A binding site lined with lysines and arginines poses an awkward chemical problem: their tips are charged and well hydrated, while their long stems are nonpolar, and a partner has to accommodate both. The site considered here, on an acylphosphatase from leotiomyceta, mixed such residues with aliphatic and aromatic side chains and was approached with a 73-residue minibinder. All structures and outcomes were computed rather than measured, and real binding may differ.

Target sequence: MAKRLSFRVHGNVQGKSRISVLSPNQFKKKSNLQFRYYTRKKATSYGVTGWVRNTPNNKVEGEAQAEDDVLHKFMKDVESGPSHSTVDKVEKQETDVVDGETGFEVRR

Starting binder, the initial lead: NPPPEPVSPPERRRYKRRNRRLIRRLRRIAKRKGLPGVQEDVDFLADILKHDLSKEDYEDMYQILQSILASIQ

Backbone model:
Amino acid sequence: MAKRLSFRVHGNVQGKSRISVLSPNQFKKKSNLQFRYYTRKKATSYGVTGWVRNTPNNKVEGEAQAEDDVLHKFMKDVESGPSHSTVDKVEKQETDVVDGETGFEVRR
Amino acid sequence: NPPPEPVSPPERRRYKRRNRRLIRRLRRIAKRKGLPGVQEDVDFLADILKHDLSKEDYEDMYQILQSILASIQ
């Protein structure tokens, strides 16, 4: 049975560079790209549909839909995050299933 | 939730080519100078480039790659 979650990722999702050749603004852009496309890559690998974006206050939010066991695995990968990120908390809330949704969209 | 502005196939080809060219250049410099941190960052961006990105994300990637290049030359 398909289930849908709304999620919001808290923490240092932009990560900390060990050695950074990038300005703070460029590092932020790189980190934002990393998290969004990491999430889409994981979603695509599991067949999860939905969307993800960075919020204006530098958090990550989205919606994810799949069978419950698949959705659980996906959410574990979101909690892990890409390399060098620190995910402190992922808030999750069940929402209504969206009929006929295909693909996983990256939003800005 | 309006969809992102679409990138036409010719525009997407040009965006990908421009970013790939810079990635190849950065990979050569990072190997020559022994910069594994730069190699890791560039490889991750190359993996992202396999996706079809928004126009803005292609531009953000290009600016990031240019900034890396400027810092290591």

The first trial, Lys50Ala/Leu53Arg, replaced a binder lysine without steady target contact and a loop leucine resting on target Tyr37. With these substitutions introduced, the predicted verdict was severe impairment. No reliable pose emerged, although an arginine may have been unwelcome so near target Arg40.

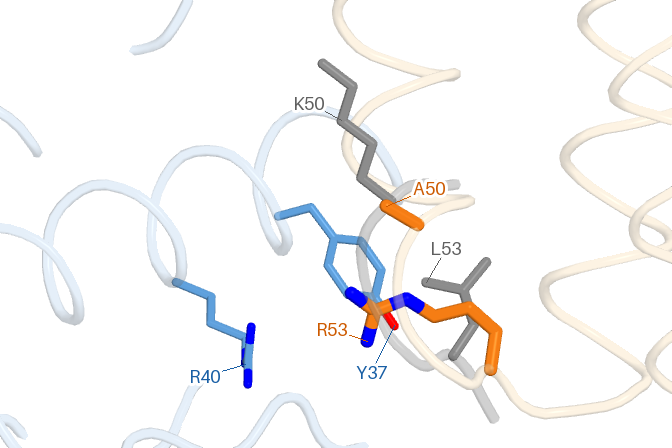
Lys50Ala/Leu53Arg near target Tyr37 and Arg40, with old side chains gray, new ones orange and target residues blue. Dashes in these pictures mark polar contacts in a single prediction; the text counts only contacts that most of the models share.

Asn1Ser/Leu53Tyr/Ile72Lys changed the same leucine, the uninvolved N-terminus and an isoleucine grazing target Val21. Once this variant was adopted, the binder was predicted to bind far more loosely. Lys72 lay against Val21, but Tyr53 only brushed target Tyr37 and Arg40, suggesting that the ring could not reproduce the fit of leucine.

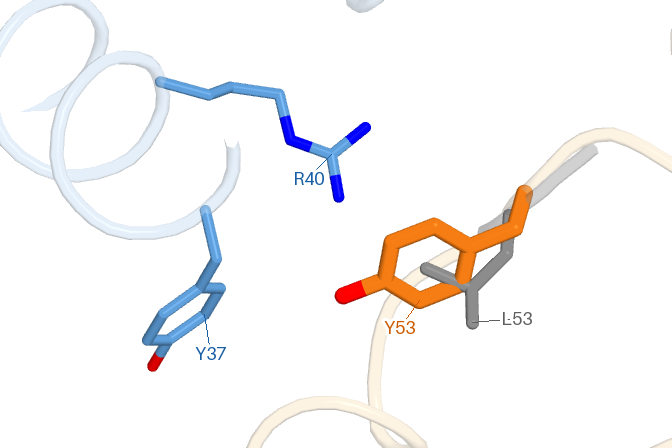
Leu53Tyr beside target Tyr37 and Arg40.

Pro4Gly altered an N-terminal loop residue with no lasting target contact. Carrying it, the binder was improved in predicted binding and became the current lead. Gly4 made no steady contact either; binder Phe44 newly reached target Pro82, but the contacts did not explain this distant effect.

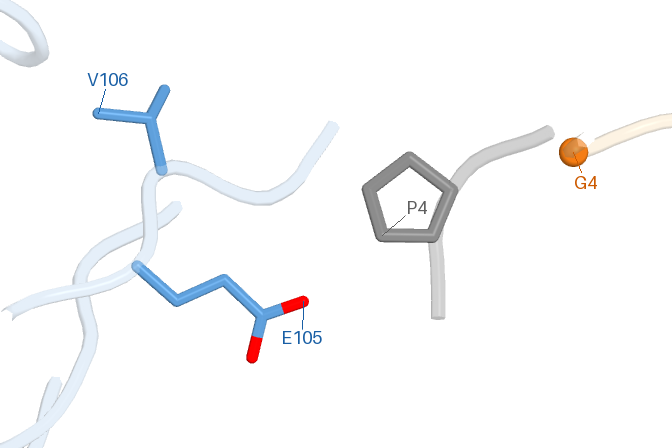
Pro4Gly with target Glu105 and Val106.

Val38Tyr/Phe44Asp/Asp57Tyr came next. Val38 had skimmed target Val21, Phe44 had covered Gln34 and Pro82, and Asp57 had touched Leu33, paired with Arg36 and Arg108, and hydrogen-bonded to Tyr37. Modelled binding dropped. The binder took a different pose, with Tyr38 on target Tyr37, Asp44 on Lys29, and Tyr57 scarcely meeting Leu22, Phe27 and Lys30. Losing both an aromatic contact and a charged anchor probably undid the original arrangement.

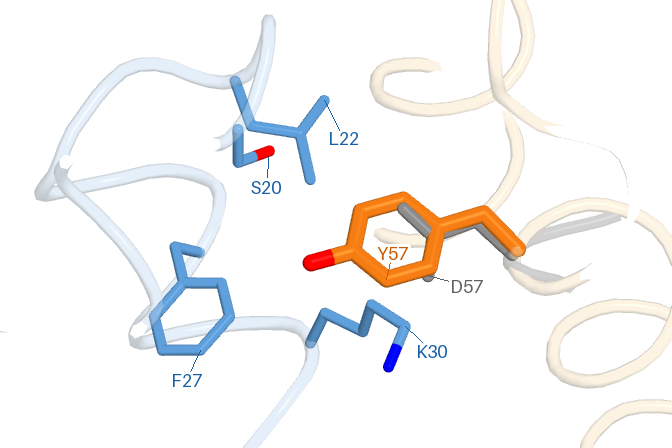
Asp57Tyr near target Ser20, Leu22, Phe27 and Lys30, with the old binder laid onto the new pose.

Leu53Phe/Asp57Ser/Asp60Glu altered the leucine on target Tyr37, the aspartate between Arg36 and Arg108, and a second aspartate bridging Lys29 and Arg108. The computed verdict was a large impairment. No dependable pose was found, and the three effects could not be separated.

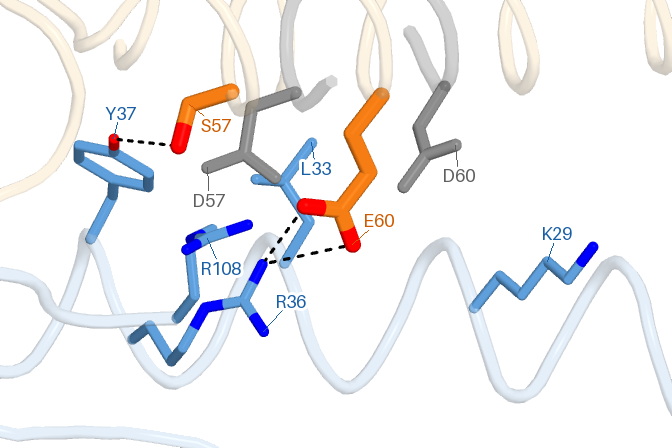
Asp57Ser and Asp60Glu with target Lys29, Leu33, Arg36, Tyr37 and Arg108.

In Asp41Ser/Ser54Leu, the helix 2 aspartate had formed salt bridges with target Arg18 and Lys30, while the loop serine had hardly reached Tyr37 and Arg108. The variant was expected to bind more loosely than the current lead. Leu54 settled against target Val106, Arg107 and Arg108 and made a backbone hydrogen bond to Tyr37, but Ser41 lost both bridges, and binder Ile68 and Ser71 loosened their hold on target Val21. These losses apparently outweighed the new packing.

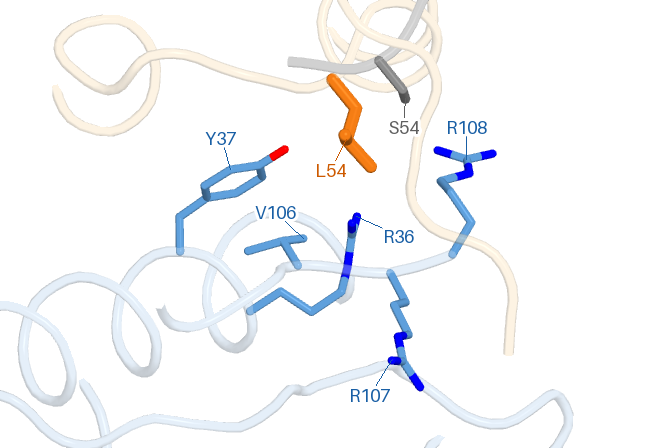
Ser54Leu among target Arg36, Tyr37, Val106, Arg107 and Arg108.

Ile64Asp/Ile68Gly removed two helix 3 isoleucines, the first lying on target Leu22, Lys29 and Lys30, the second on Val21 and Leu22. Carrying both substitutions, the binder was impaired in predicted binding. The pose shifted, and although Asp64 bonded to target Gln26 and paired with Lys30, Gly68 hardly touched Val21. Polar bonds seemed a poor exchange for nonpolar coverage.

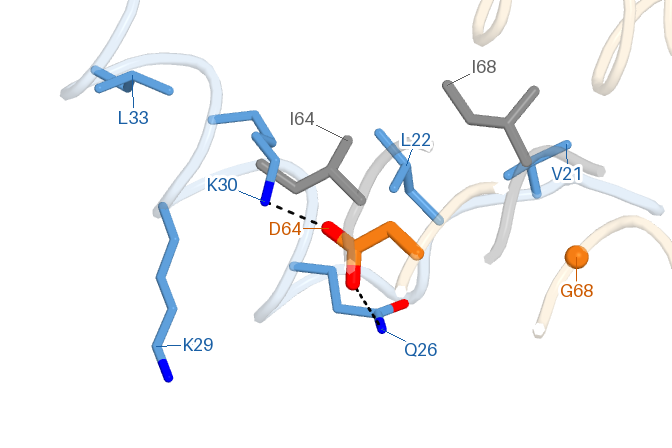
Ile64Asp/Ile68Gly facing target Val21, Leu22, Gln26, Lys29, Lys30 and Leu33.

Asp41Ser was then tried alone, at the position bridging target Arg18 and Lys30. Binding fell in the model. Ser41 merely grazed target Ile19 and Lys30, so the lost charge pairing was the likely cost, and it might also have accounted for the setback of Asp41Ser/Ser54Leu.

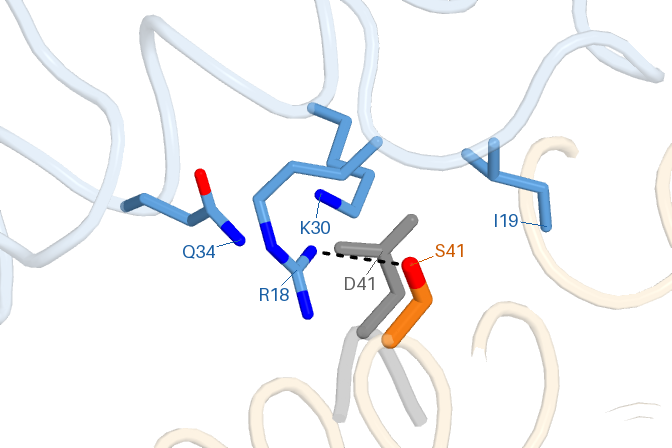
Asp41Ser near target Arg18, Ile19, Lys30 and Gln34.

Leu53Met/Ile64Lys changed the residues covering target Tyr37 and the Leu22, Lys29 and Lys30 patch. With this pair introduced, the prediction was marked impairment. In a shifted pose, Met53 lay on target Leu33 and Tyr37, while Lys64 kept only the two lysines, where like charges may have repelled.

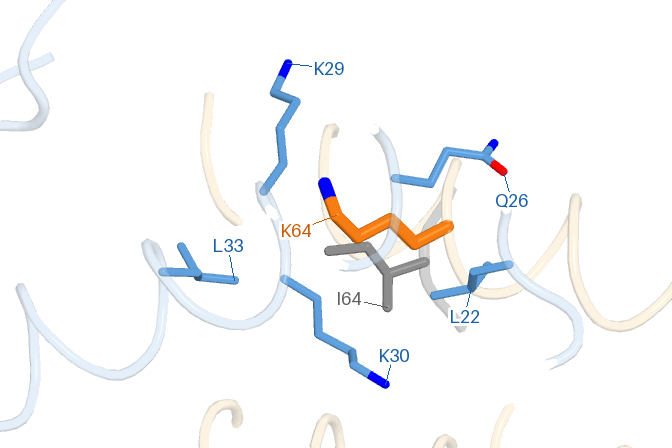
Ile64Lys with target Leu22, Gln26, Lys29, Lys30 and Leu33.

Asp57Ser isolated the aspartate that touched target Leu33, bonded to Tyr37 and paired with Arg36 and Arg108. Once it was adopted, the binder was predicted to bind much more weakly. Ser57 still hydrogen-bonded to Arg36 and Tyr37, but both salt bridges were gone. A neutral hydroxyl evidently could not replace a carboxylate between two arginines.

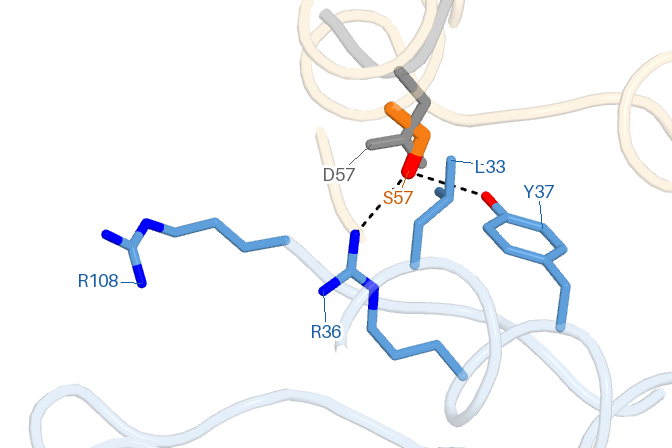
Asp57Ser with target Leu33, Arg36, Tyr37 and Arg108.

Gly37Gln/His51Gln/Met61Leu involved a glycine without steady contact, a loop histidine against target Tyr37 and Arg40, and a methionine just reaching Leu33. This variant was improved in computed binding and became the current lead. Binder Gln37 packed against target Arg18 and Ile19, while Gln51 stayed on Tyr37 and hydrogen-bonded to its backbone and to Arg40; Leu61 remained marginal. An amide, both donor and acceptor, plausibly suited position 51, though no substitution could be credited alone.

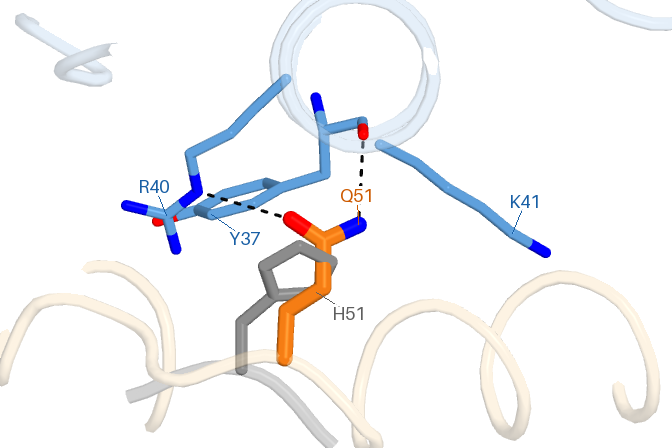
His51Gln beside target Tyr37, Arg40 and Lys41.

Asp57Val/Asp60Gly/Ile64Ser stripped helix 3 of an aspartate engaging target Arg36, Tyr37 and Arg108, another engaging Lys29 and Arg108, and the isoleucine on Lys29 and Lys30. Predicted binding declined. The binder docked differently, with Val57 on target Val21 and Leu22 and the other two scarcely in contact, presumably because the salt bridges had fixed the helix in place.

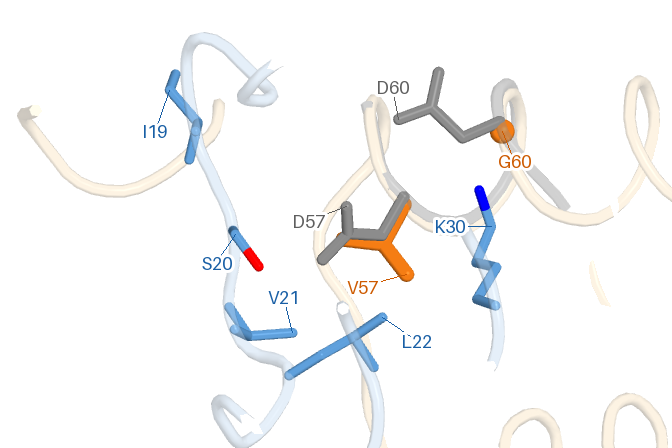
Asp57Val and Asp60Gly near target Ile19, Ser20, Val21, Leu22 and Lys30, with the old binder laid onto the new pose.

Gln51Glu/Ile64Thr changed the glutamine bonded to target Tyr37 and Arg40 and the isoleucine spanning Lys29 and Lys30. The modelled verdict was strong impairment. Glu51 gained a salt bridge with Arg40 but, lacking a donor, lost the bond to the Tyr37 backbone, and the smaller Thr64 reached only Lys30. Either loss could have outweighed the added charge.

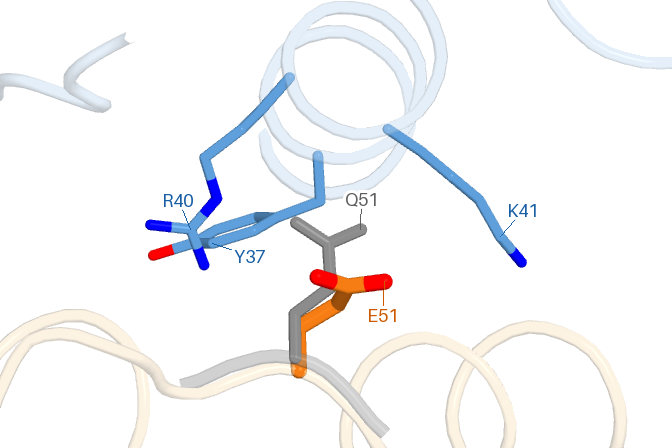
Gln51Glu beside target Tyr37, Arg40 and Lys41.

Asp41Ser was tried again in the current lead, where the aspartate paired only with target Lys30. The variant was predicted to bind about as before and was not retained. Ser41 made only glancing contact with Lys30. Perhaps there was less to lose now that binder Gln37, rather than Asp41, engaged target Arg18.

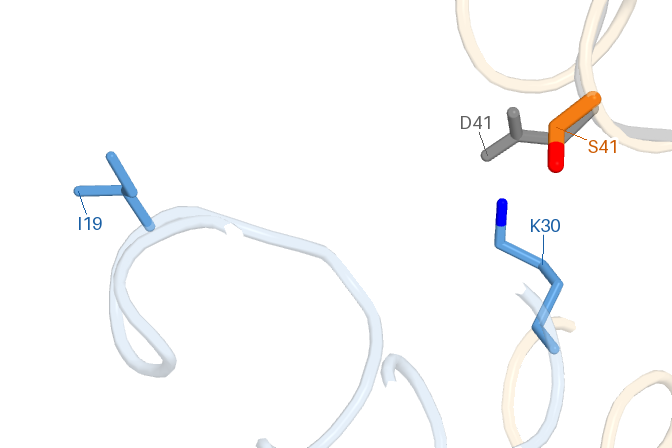
Asp41Ser near target Ile19 and Lys30.

Ile48His replaced a helix 2 residue nestled against target Leu33, Gln34 and Tyr37. Carrying it, the binder was greatly impaired in predicted binding. His48 met the same three residues, while binder Phe44 left target Pro82. The contacts explained little, but a flat, polar ring probably filled this largely nonpolar space less well.

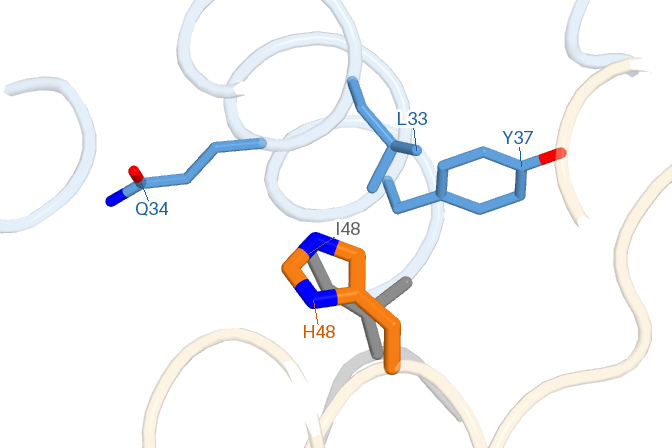
Ile48His against target Leu33, Gln34 and Tyr37.

Ser54Leu/Ser71Ala altered the serine at the edge of target Tyr37 and Arg108 and another resting on Val21. Binding rose in the model, and the variant became the current lead. Ala71 remained on Val21, while Leu54 again packed against target Val106, Arg107 and Arg108, its backbone bonded to Tyr37. Covering the valine and arginine stems, now with Asp41 intact, was the likelier source of the gain, though it was not isolated.

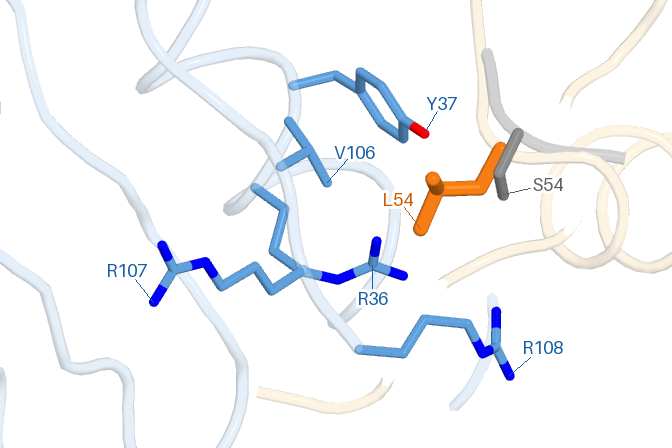
Ser54Leu among target Arg36, Tyr37, Val106, Arg107 and Arg108.

Glu40Asp/Leu53Arg changed a glutamate that paired with target Arg18 and bonded to His84, together with the leucine on Tyr37. Under these substitutions, the expected verdict was severe impairment. The shorter Asp40 lost Arg18 and barely reached His84, while Arg53 sat close to target Arg40. Insufficient reach and charge repulsion may both have contributed.

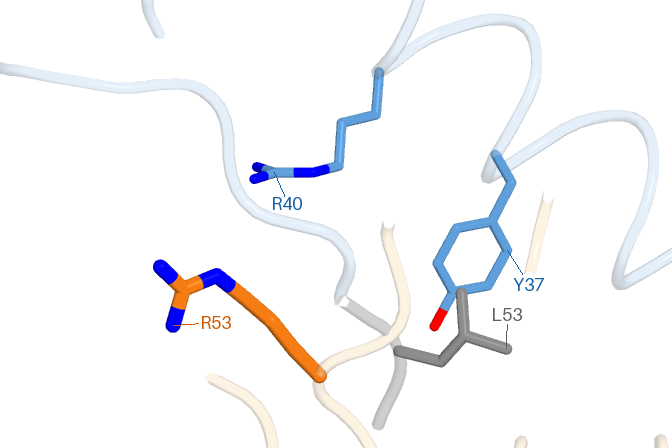
Leu53Arg beside target Tyr37 and Arg40.

The best design overall therefore carried Pro4Gly/Gly37Gln/His51Gln/Ser54Leu/Met61Leu/Ser71Ala. It was predicted to bind far better than the starting binder, through a confidently modelled interface.

Final binder sequence: NPPGEPVSPPERRRYKRRNRRLIRRLRRIAKRKGLPQVQEDVDFLADILKQDLLKEDYEDLYQILQSILAAIQ

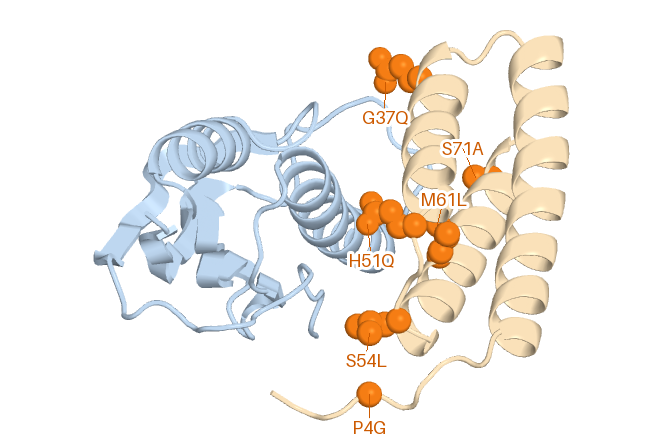
The final complex, with the target pale blue, the binder pale orange and side chains differing from the start as orange spheres.

Taken together, the predictions favored carboxylates facing the target's basic side chains. The clearest case was binder Asp57, between target Arg36 and Arg108, supported by Asp60 at Lys29 and Arg108, Glu40 at Arg18 and Asp47 at Lys41; the value of Asp41 depended on its surroundings. They also favored aliphatic binder residues over the nonpolar surface: Ile48 and Leu53 around target Tyr37, Leu54 along Val106 to Arg108, Ile64 on the stems of Lys29 and Lys30, and Ile68 on Val21 and Leu22. Binder Phe44 supplied an aromatic face to target Gln34 and Pro82, and the neutral amide of Gln51 suited the Tyr37 backbone and Arg40.

The predictions argued against neutralizing position 57, placing a polar ring at 48, or bringing positive charge to 53 or 64. Every variant that replaced Leu53 or Ile64 fared worse, though always alongside other substitutions, and new salt bridges did not rescue designs that gave up packing or hydrogen bonds.